The target is Regulator of ribonuclease activity B from Alteromonadales, possibly just one domain of it. Its site combines a helix, the edge of a β-sheet and many acidic side chains, which an 82-residue minibinder meets with three strands and a helix.

Target sequence: MDQELESLQQFNREIRQALLDDGSDPDGLYVLEHHFSAEDFNLLEAAAVAAFKAGYEVTDAEQVEDEDGNNLFSFDVVNEQPLDLAVLDDECKTMLENAEKWGVYYDGWGTYFVDPDGTEEPSEDNS

Starting binder: MDIEITIRIERRPEPDGAVSLLLIVKVIYRDPRGRVRRAKGAHAFRARNVRRALRRLRRYLRRAARRILRRIRRRLRRALRQ

Every structure and outcome here comes from prediction, and no binding has been measured. Edits always change binder residues, and each candidate is built on and compared with the running best, initially the starting binder.

## Candidate 1

Binder Glu10 lies near the like-charged target Glu14. Binder Lys40 forms a salt bridge with target Asp22, packs against Leu19 and pairs backbones with Phe113. What does Glu10Asp/Lys40Arg do?

Result: A predicted loss, with no reliable pose. Both charges are conserved, so side-chain shape may matter, but neither edit is isolated.

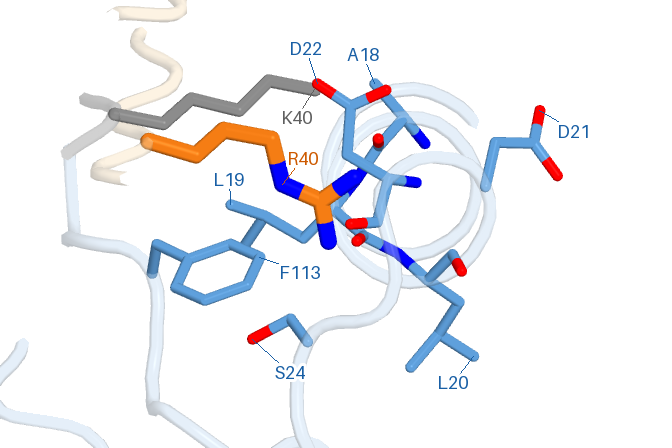
Lys40Arg laid onto the earlier pose near target Asp22 and Phe113, with the old side chain gray, the new one orange and target residues blue. Dashes in these pictures mark polar contacts in a single prediction; a bond that most other predictions lack is treated as absent in the text.

## Candidate 2

Arg46, on the binder's third strand, forms a salt bridge with target Glu4. How does Arg46Lys compare?

Result: Predicted binding is essentially unchanged. Lys46 gives up the bridge and makes a backbone hydrogen bond to target Asp107, suggesting the bridge is replaceable.

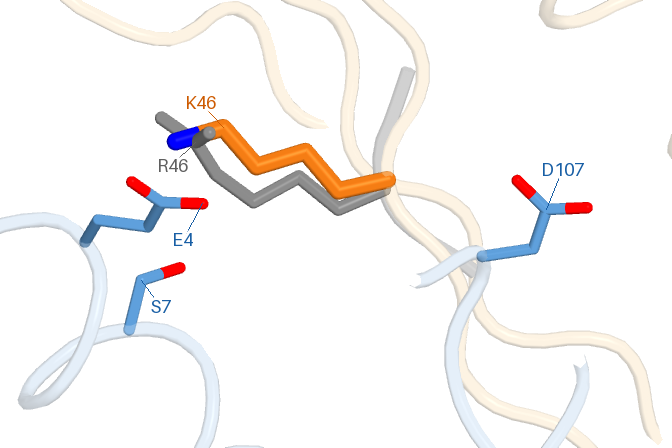
Arg46Lys with target Glu4, Ser7 and Asp107.

## Candidate 3

Beside the binder's Lys40 and its bridge to target Asp22, Gly41 only grazes target Thr111 and Tyr112. What follows from Lys40Glu/Gly41Tyr?

Result: A predicted gain, and this becomes the running best. Tyr41 hydrogen-bonds to target His35 and covers Gly110, Thr111 and Tyr112. Glu40 keeps the packing and backbone pairing, though it faces a like charge. The ring plausibly fills empty space, but the edits share the credit.

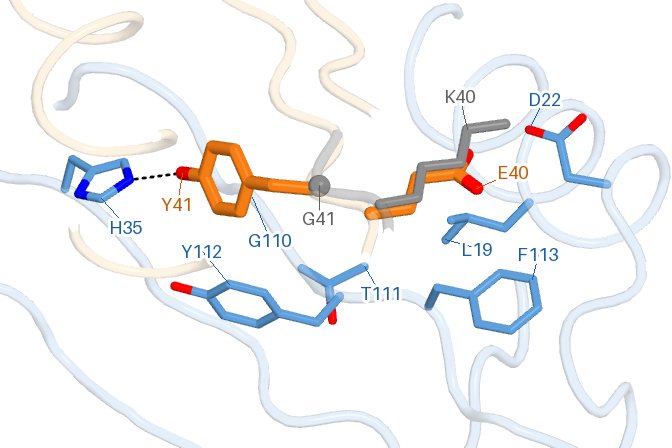
Lys40Glu/Gly41Tyr with target Asp22, His35 and Tyr112.

## Candidate 4

Binder Arg12 rests on target Phe11 and bridges to Glu14, while binder Glu40 touches target Leu19, Asp22 and Phe113. What about Arg12Lys/Glu40Leu?

Result: The candidate is inferior by the score. Lys12 keeps Phe11 but loses the bridge, and Leu40 retains only Leu19, losing the backbone pairing. Either could be responsible.

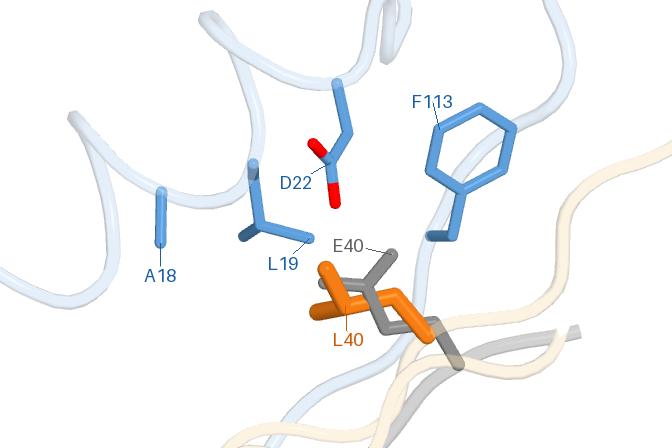
Glu40Leu with target Leu19, Asp22 and Phe113.

## Candidate 5

His43, midway along the binder's third strand, contacts target His35, Trp109 and Gly110 and hydrogen-bonds to the Asp107 backbone. What happens with His43Pro?

Result: Predicted binding is sharply reduced, and no dependable pose emerges. Proline lacks a backbone NH and probably distorts the strand that pairs with the target.

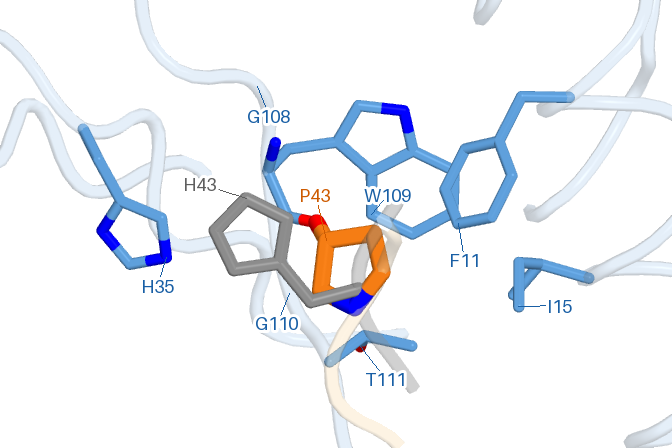
His43Pro with target His35, Trp109 and Gly110.

## Candidate 6

Arg66, on the binder's helix, just brushes target Glu62. Does the charge reversal Arg66Glu matter?

Result: The score is about level. Glu66 has no lasting target contact, so this position seems too peripheral for its charge to count.

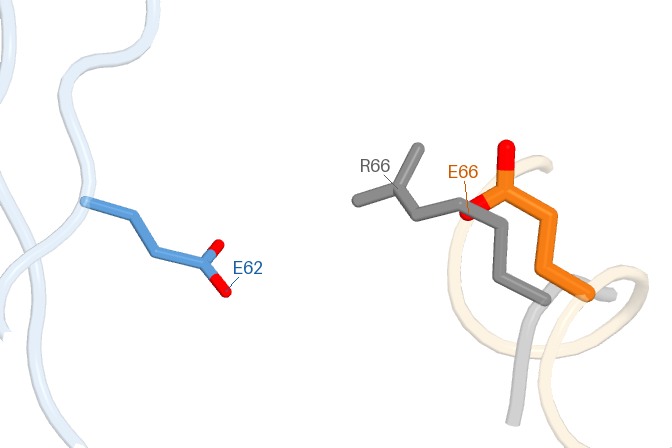
Arg66Glu with target Glu62.

## Candidate 7

Binder Glu40 pairs backbones with target Phe113. Binder Ala44 does so with target Trp109 and nestles against Phe11 and Ile15. How does Glu40Arg/Ala44Gly fare?

Result: A large predicted loss, without a trustworthy pose. Glycine removes a packing methyl and may loosen the strand, although arginine at 40 also appeared in the earlier candidate with an uncertain pose.

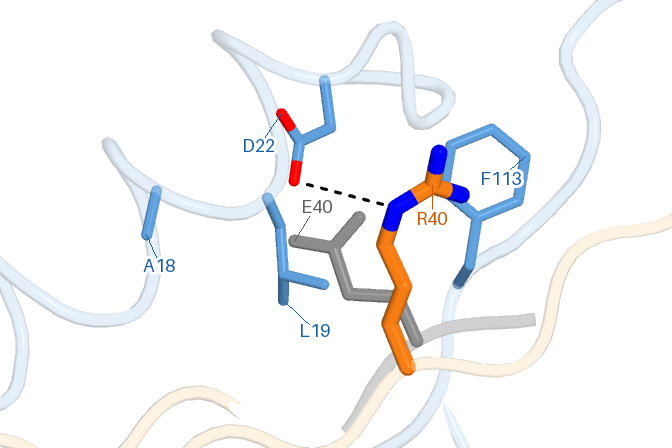
Glu40Arg with target Leu19, Asp22 and Phe113.

## Candidate 8

Binder Arg38 and Glu40 both lean on target Asp22 and Phe113. What comes of Arg38Pro/Glu40Lys?

Result: This is far inferior by the score, and its placement is uncertain. The starting binder accommodated Lys40, so a strand-disrupting proline is the likelier cause.

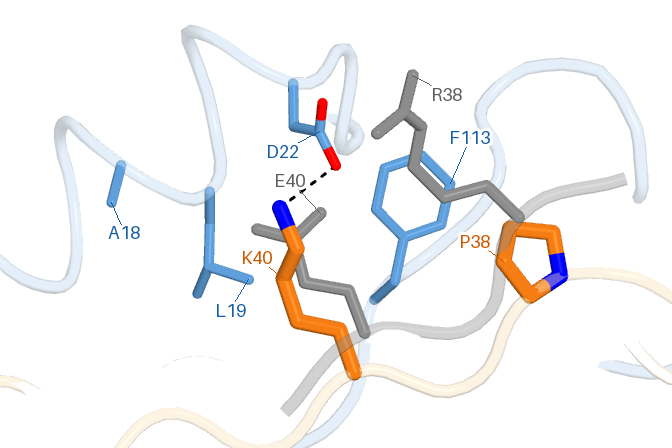
Arg38Pro/Glu40Lys with target Asp22 and Phe113.

## Candidate 9

Binder Phe45 scarcely reaches target Phe11 and Asp107, and its neighbour Arg46 lies against target Glu4. What does Phe45Met/Arg46Ser bring?

Result: Predicted binding is greatly improved, and both edits are carried forward. Met45 packs against target Asp107, Ser46 still touches Glu4, and binder Glu14 and Asp16 now reach target Gln3. A flexible side chain beside a small one may seat the strand better, though their contributions cannot be separated.

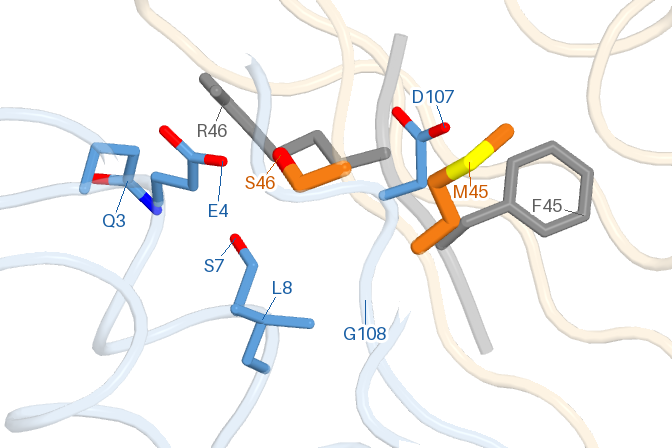
Phe45Met/Arg46Ser with target Gln3, Glu4 and Asp107.

## Candidate 10

On the binder's helix, Arg55 bridges to target Asp68 and Arg67 to target Glu33. Where does Arg55Lys/Arg67Lys land?

Result: Predicted binding holds steady. Both lysines keep those bridges, so positive charge seems sufficient here.

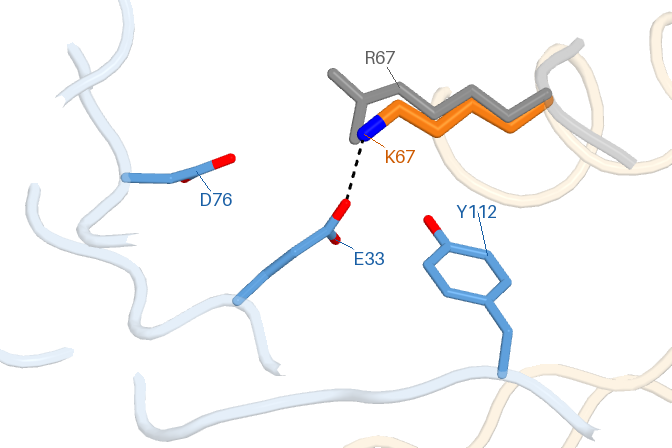
Arg67Lys with target Glu33, Asp76 and Tyr112.

## Candidate 11

Binder Ala44 sits against target Phe11 and pairs with the Trp109 backbone. What is the effect of Ala44Trp?

Result: The predicted loss is large. Trp44 keeps both contacts and adds target Leu8 and Gly108, but binder Glu14, Asp16 and Ser20 lose contacts with target Gln3 and Ser7. The bulky ring may wedge the target's helix away.

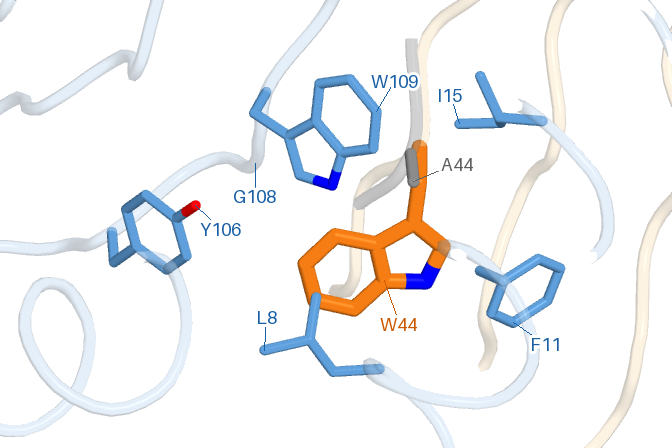
Ala44Trp with target Leu8, Phe11 and Trp109.

## Candidate 12

Ala18, on the binder's second strand, has no consistent contact with the target. What does Ala18Ile change?

Result: Superior by the score, it becomes the running best. Ile18 packs against target Gln3 and Glu4, probably because the larger side chain spans a gap to the start of the target's helix.

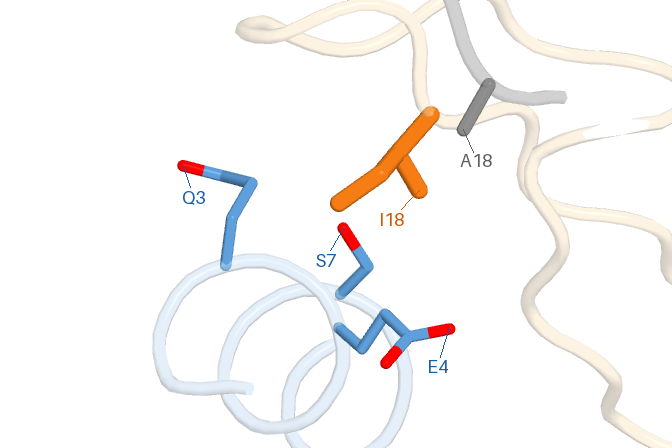
Ala18Ile with target Gln3, Glu4 and Ser7.

## Candidate 13

Arg56, on the binder's helix, bridges to target Asp107 and lies against Leu72. How does Arg56Lys perform?

Result: Predicted binding is reduced. Lys56 keeps the bridge and hydrogen-bonds to the target's Tyr106 backbone, but leaves Leu72. Binder Arg52 and Arg59 also lose salt bridges. Arginine's broad, flat tip may supply packing that charge alone cannot.

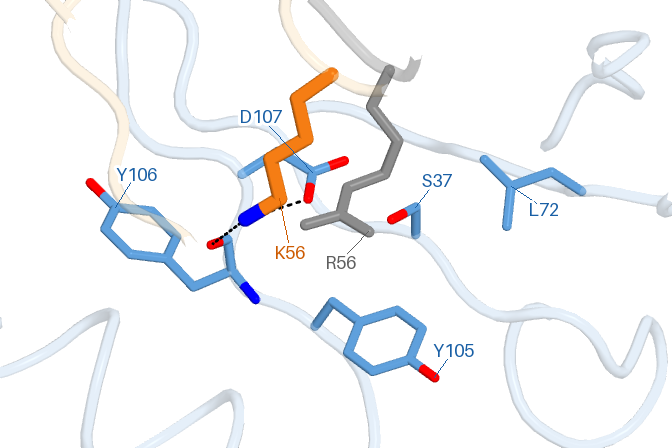
Arg56Lys with target Leu72, Tyr106 and Asp107.

## Candidate 14

Farther along the binder's helix, Arg71 makes glancing contact with target Tyr112. What follows from Arg71Ala?

Result: There is no appreciable predicted change. Ala71 merely skims target Pro122, and the arginine apparently contributed little.

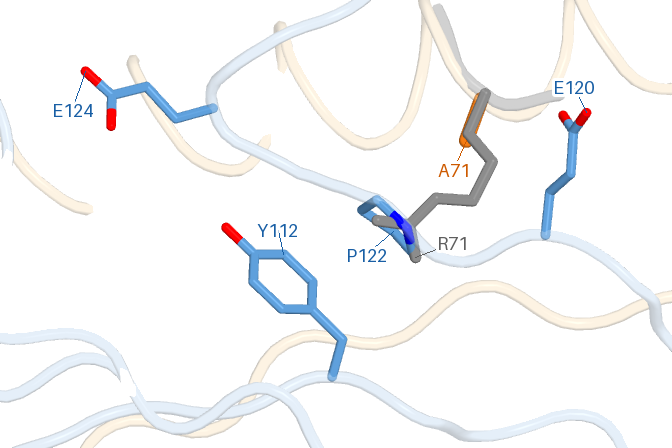
Arg71Ala with target Tyr112 and Pro122.

## Candidate 15

Binder Arg70 hardly touches target Asp125 and Ser127, and binder Arg75 is similarly close to target Asp115 and Glu120. What about Arg70Ser/Arg75Leu?

Result: A predicted loss. Neither replacement holds a target contact. Such faint contacts explain little, though removing two positive charges may weaken longer-range attraction to the acidic tail.

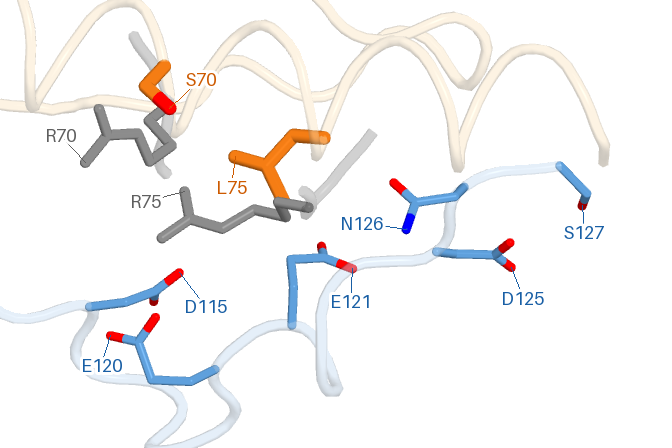
Arg70Ser/Arg75Leu with target Asp115, Glu120, Asp125 and Ser127.

## Candidate 16

Binder Glu14 packs against target Ser7, while binder Arg67 bridges to target Glu33 and hydrogen-bonds to Tyr112. How does Glu14Thr/Arg67Tyr turn out?

Result: Predicted binding is strongly reduced. Thr14 barely reaches Ser7, and Tyr67 rests on Tyr112 without the bridge. Since lysine was tolerated at 67, the missing charge is a plausible cause, but Thr14 may contribute.

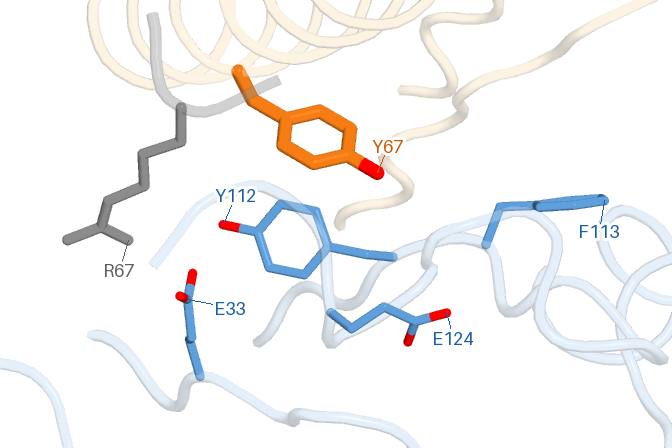
Arg67Tyr with target Glu33 and Tyr112.

## Candidate 17

Binder Glu40 still faces the like-charged target Asp22 while packing and pairing with Phe113. What does Glu40Leu do alone?

Result: It is inferior by the score. Leu40 removes the charge conflict, keeps the pairing and adds target Leu19, so the local contacts do not explain the outcome.

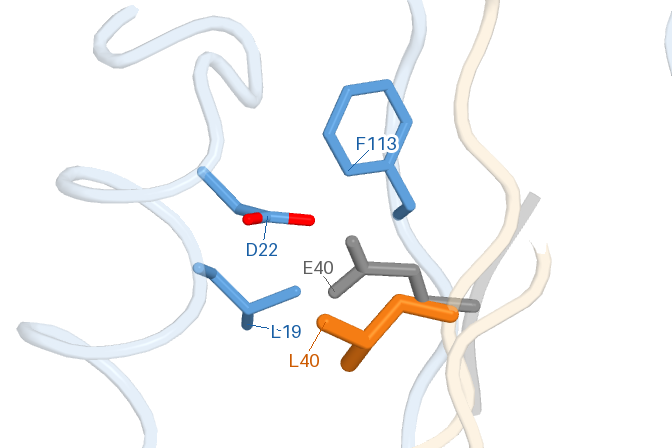
Glu40Leu with target Leu19, Asp22 and Phe113.

## Candidate 18

Binder Lys26 bridges to target Asp22, and binder His43 lies on the target's sheet, hydrogen-bonding to the Asp107 backbone. What happens with Lys26Arg/His43Phe?

Result: A large predicted loss follows. Arg26 preserves the bridge, whereas Phe43 keeps the packing but lacks the hydrogen bond. That points toward position 43 without isolating it.

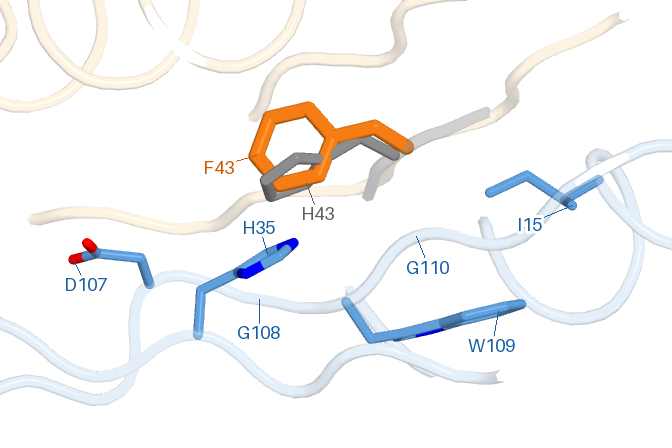
His43Phe with target His35, Asp107 and Trp109.

## Candidate 19

Binder Ile18 covers target Gln3 and Glu4, and binder Glu40 meets target Asp22 and Phe113. Where does Ile18Ala/Glu40Phe lead?

Result: The candidate is markedly inferior by the score. Ala18 loses its contacts, while Phe40 adds target Ala18 and Leu19. Undoing the isoleucine probably accounts for part of the drop, and Phe40 does not compensate.

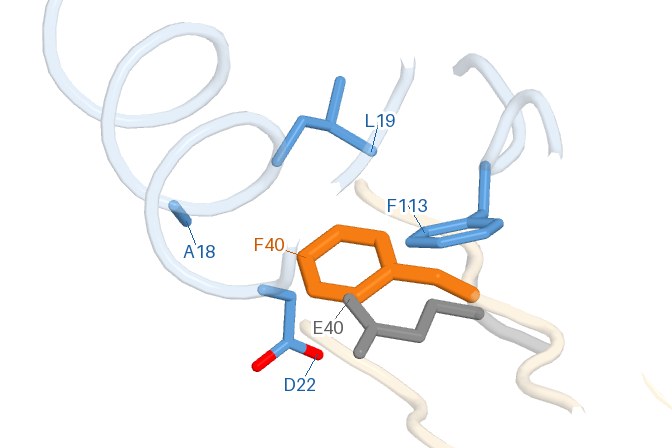
Glu40Phe with target Ala18, Leu19, Asp22 and Phe113.

## What the target asks of a binder

The overall best is candidate 12, carrying Ala18Ile/Lys40Glu/Gly41Tyr/Phe45Met/Arg46Ser. It is far superior to the start by the score, with a confidently predicted interface.

Final binder: MDIEITIRIERRPEPDGIVSLLLIVKVIYRDPRGRVRRAEYAHAMSARNVRRALRRLRRYLRRAARRILRRIRRRLRRALRQ

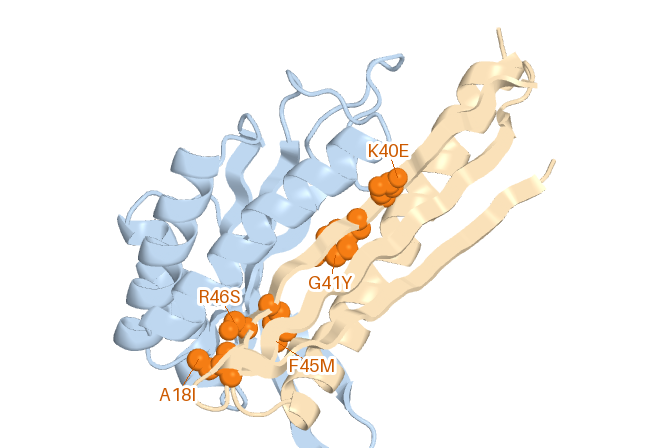
The final complex, with the target pale blue, the binder pale orange and side chains that differ from the start as orange spheres.

The predictions favor a binder strand that extends the target's sheet, with positions 40, 42 and 44 pairing to target Phe113, Thr111 and Trp109. Along that strand they favor Glu40 with the aromatic Tyr41, a hydrogen-bonding His43, a small Ala44, and Met45 with Ser46. Binder Ile18 and Leu22 provide hydrophobic packing against the target's helix.

On the binder's helix, they favor positive side chains facing the target's acids: arginine at 56, and arginine or lysine at 55 and 67. Arg52, Arg59 and Arg63 add modelled salt bridges, while positions 66 and 71 appear tolerant.

The predictions argue against proline in the pairing strand, a bulky residue at 44, leucine at 40, and removing Arg70 and Arg75 together.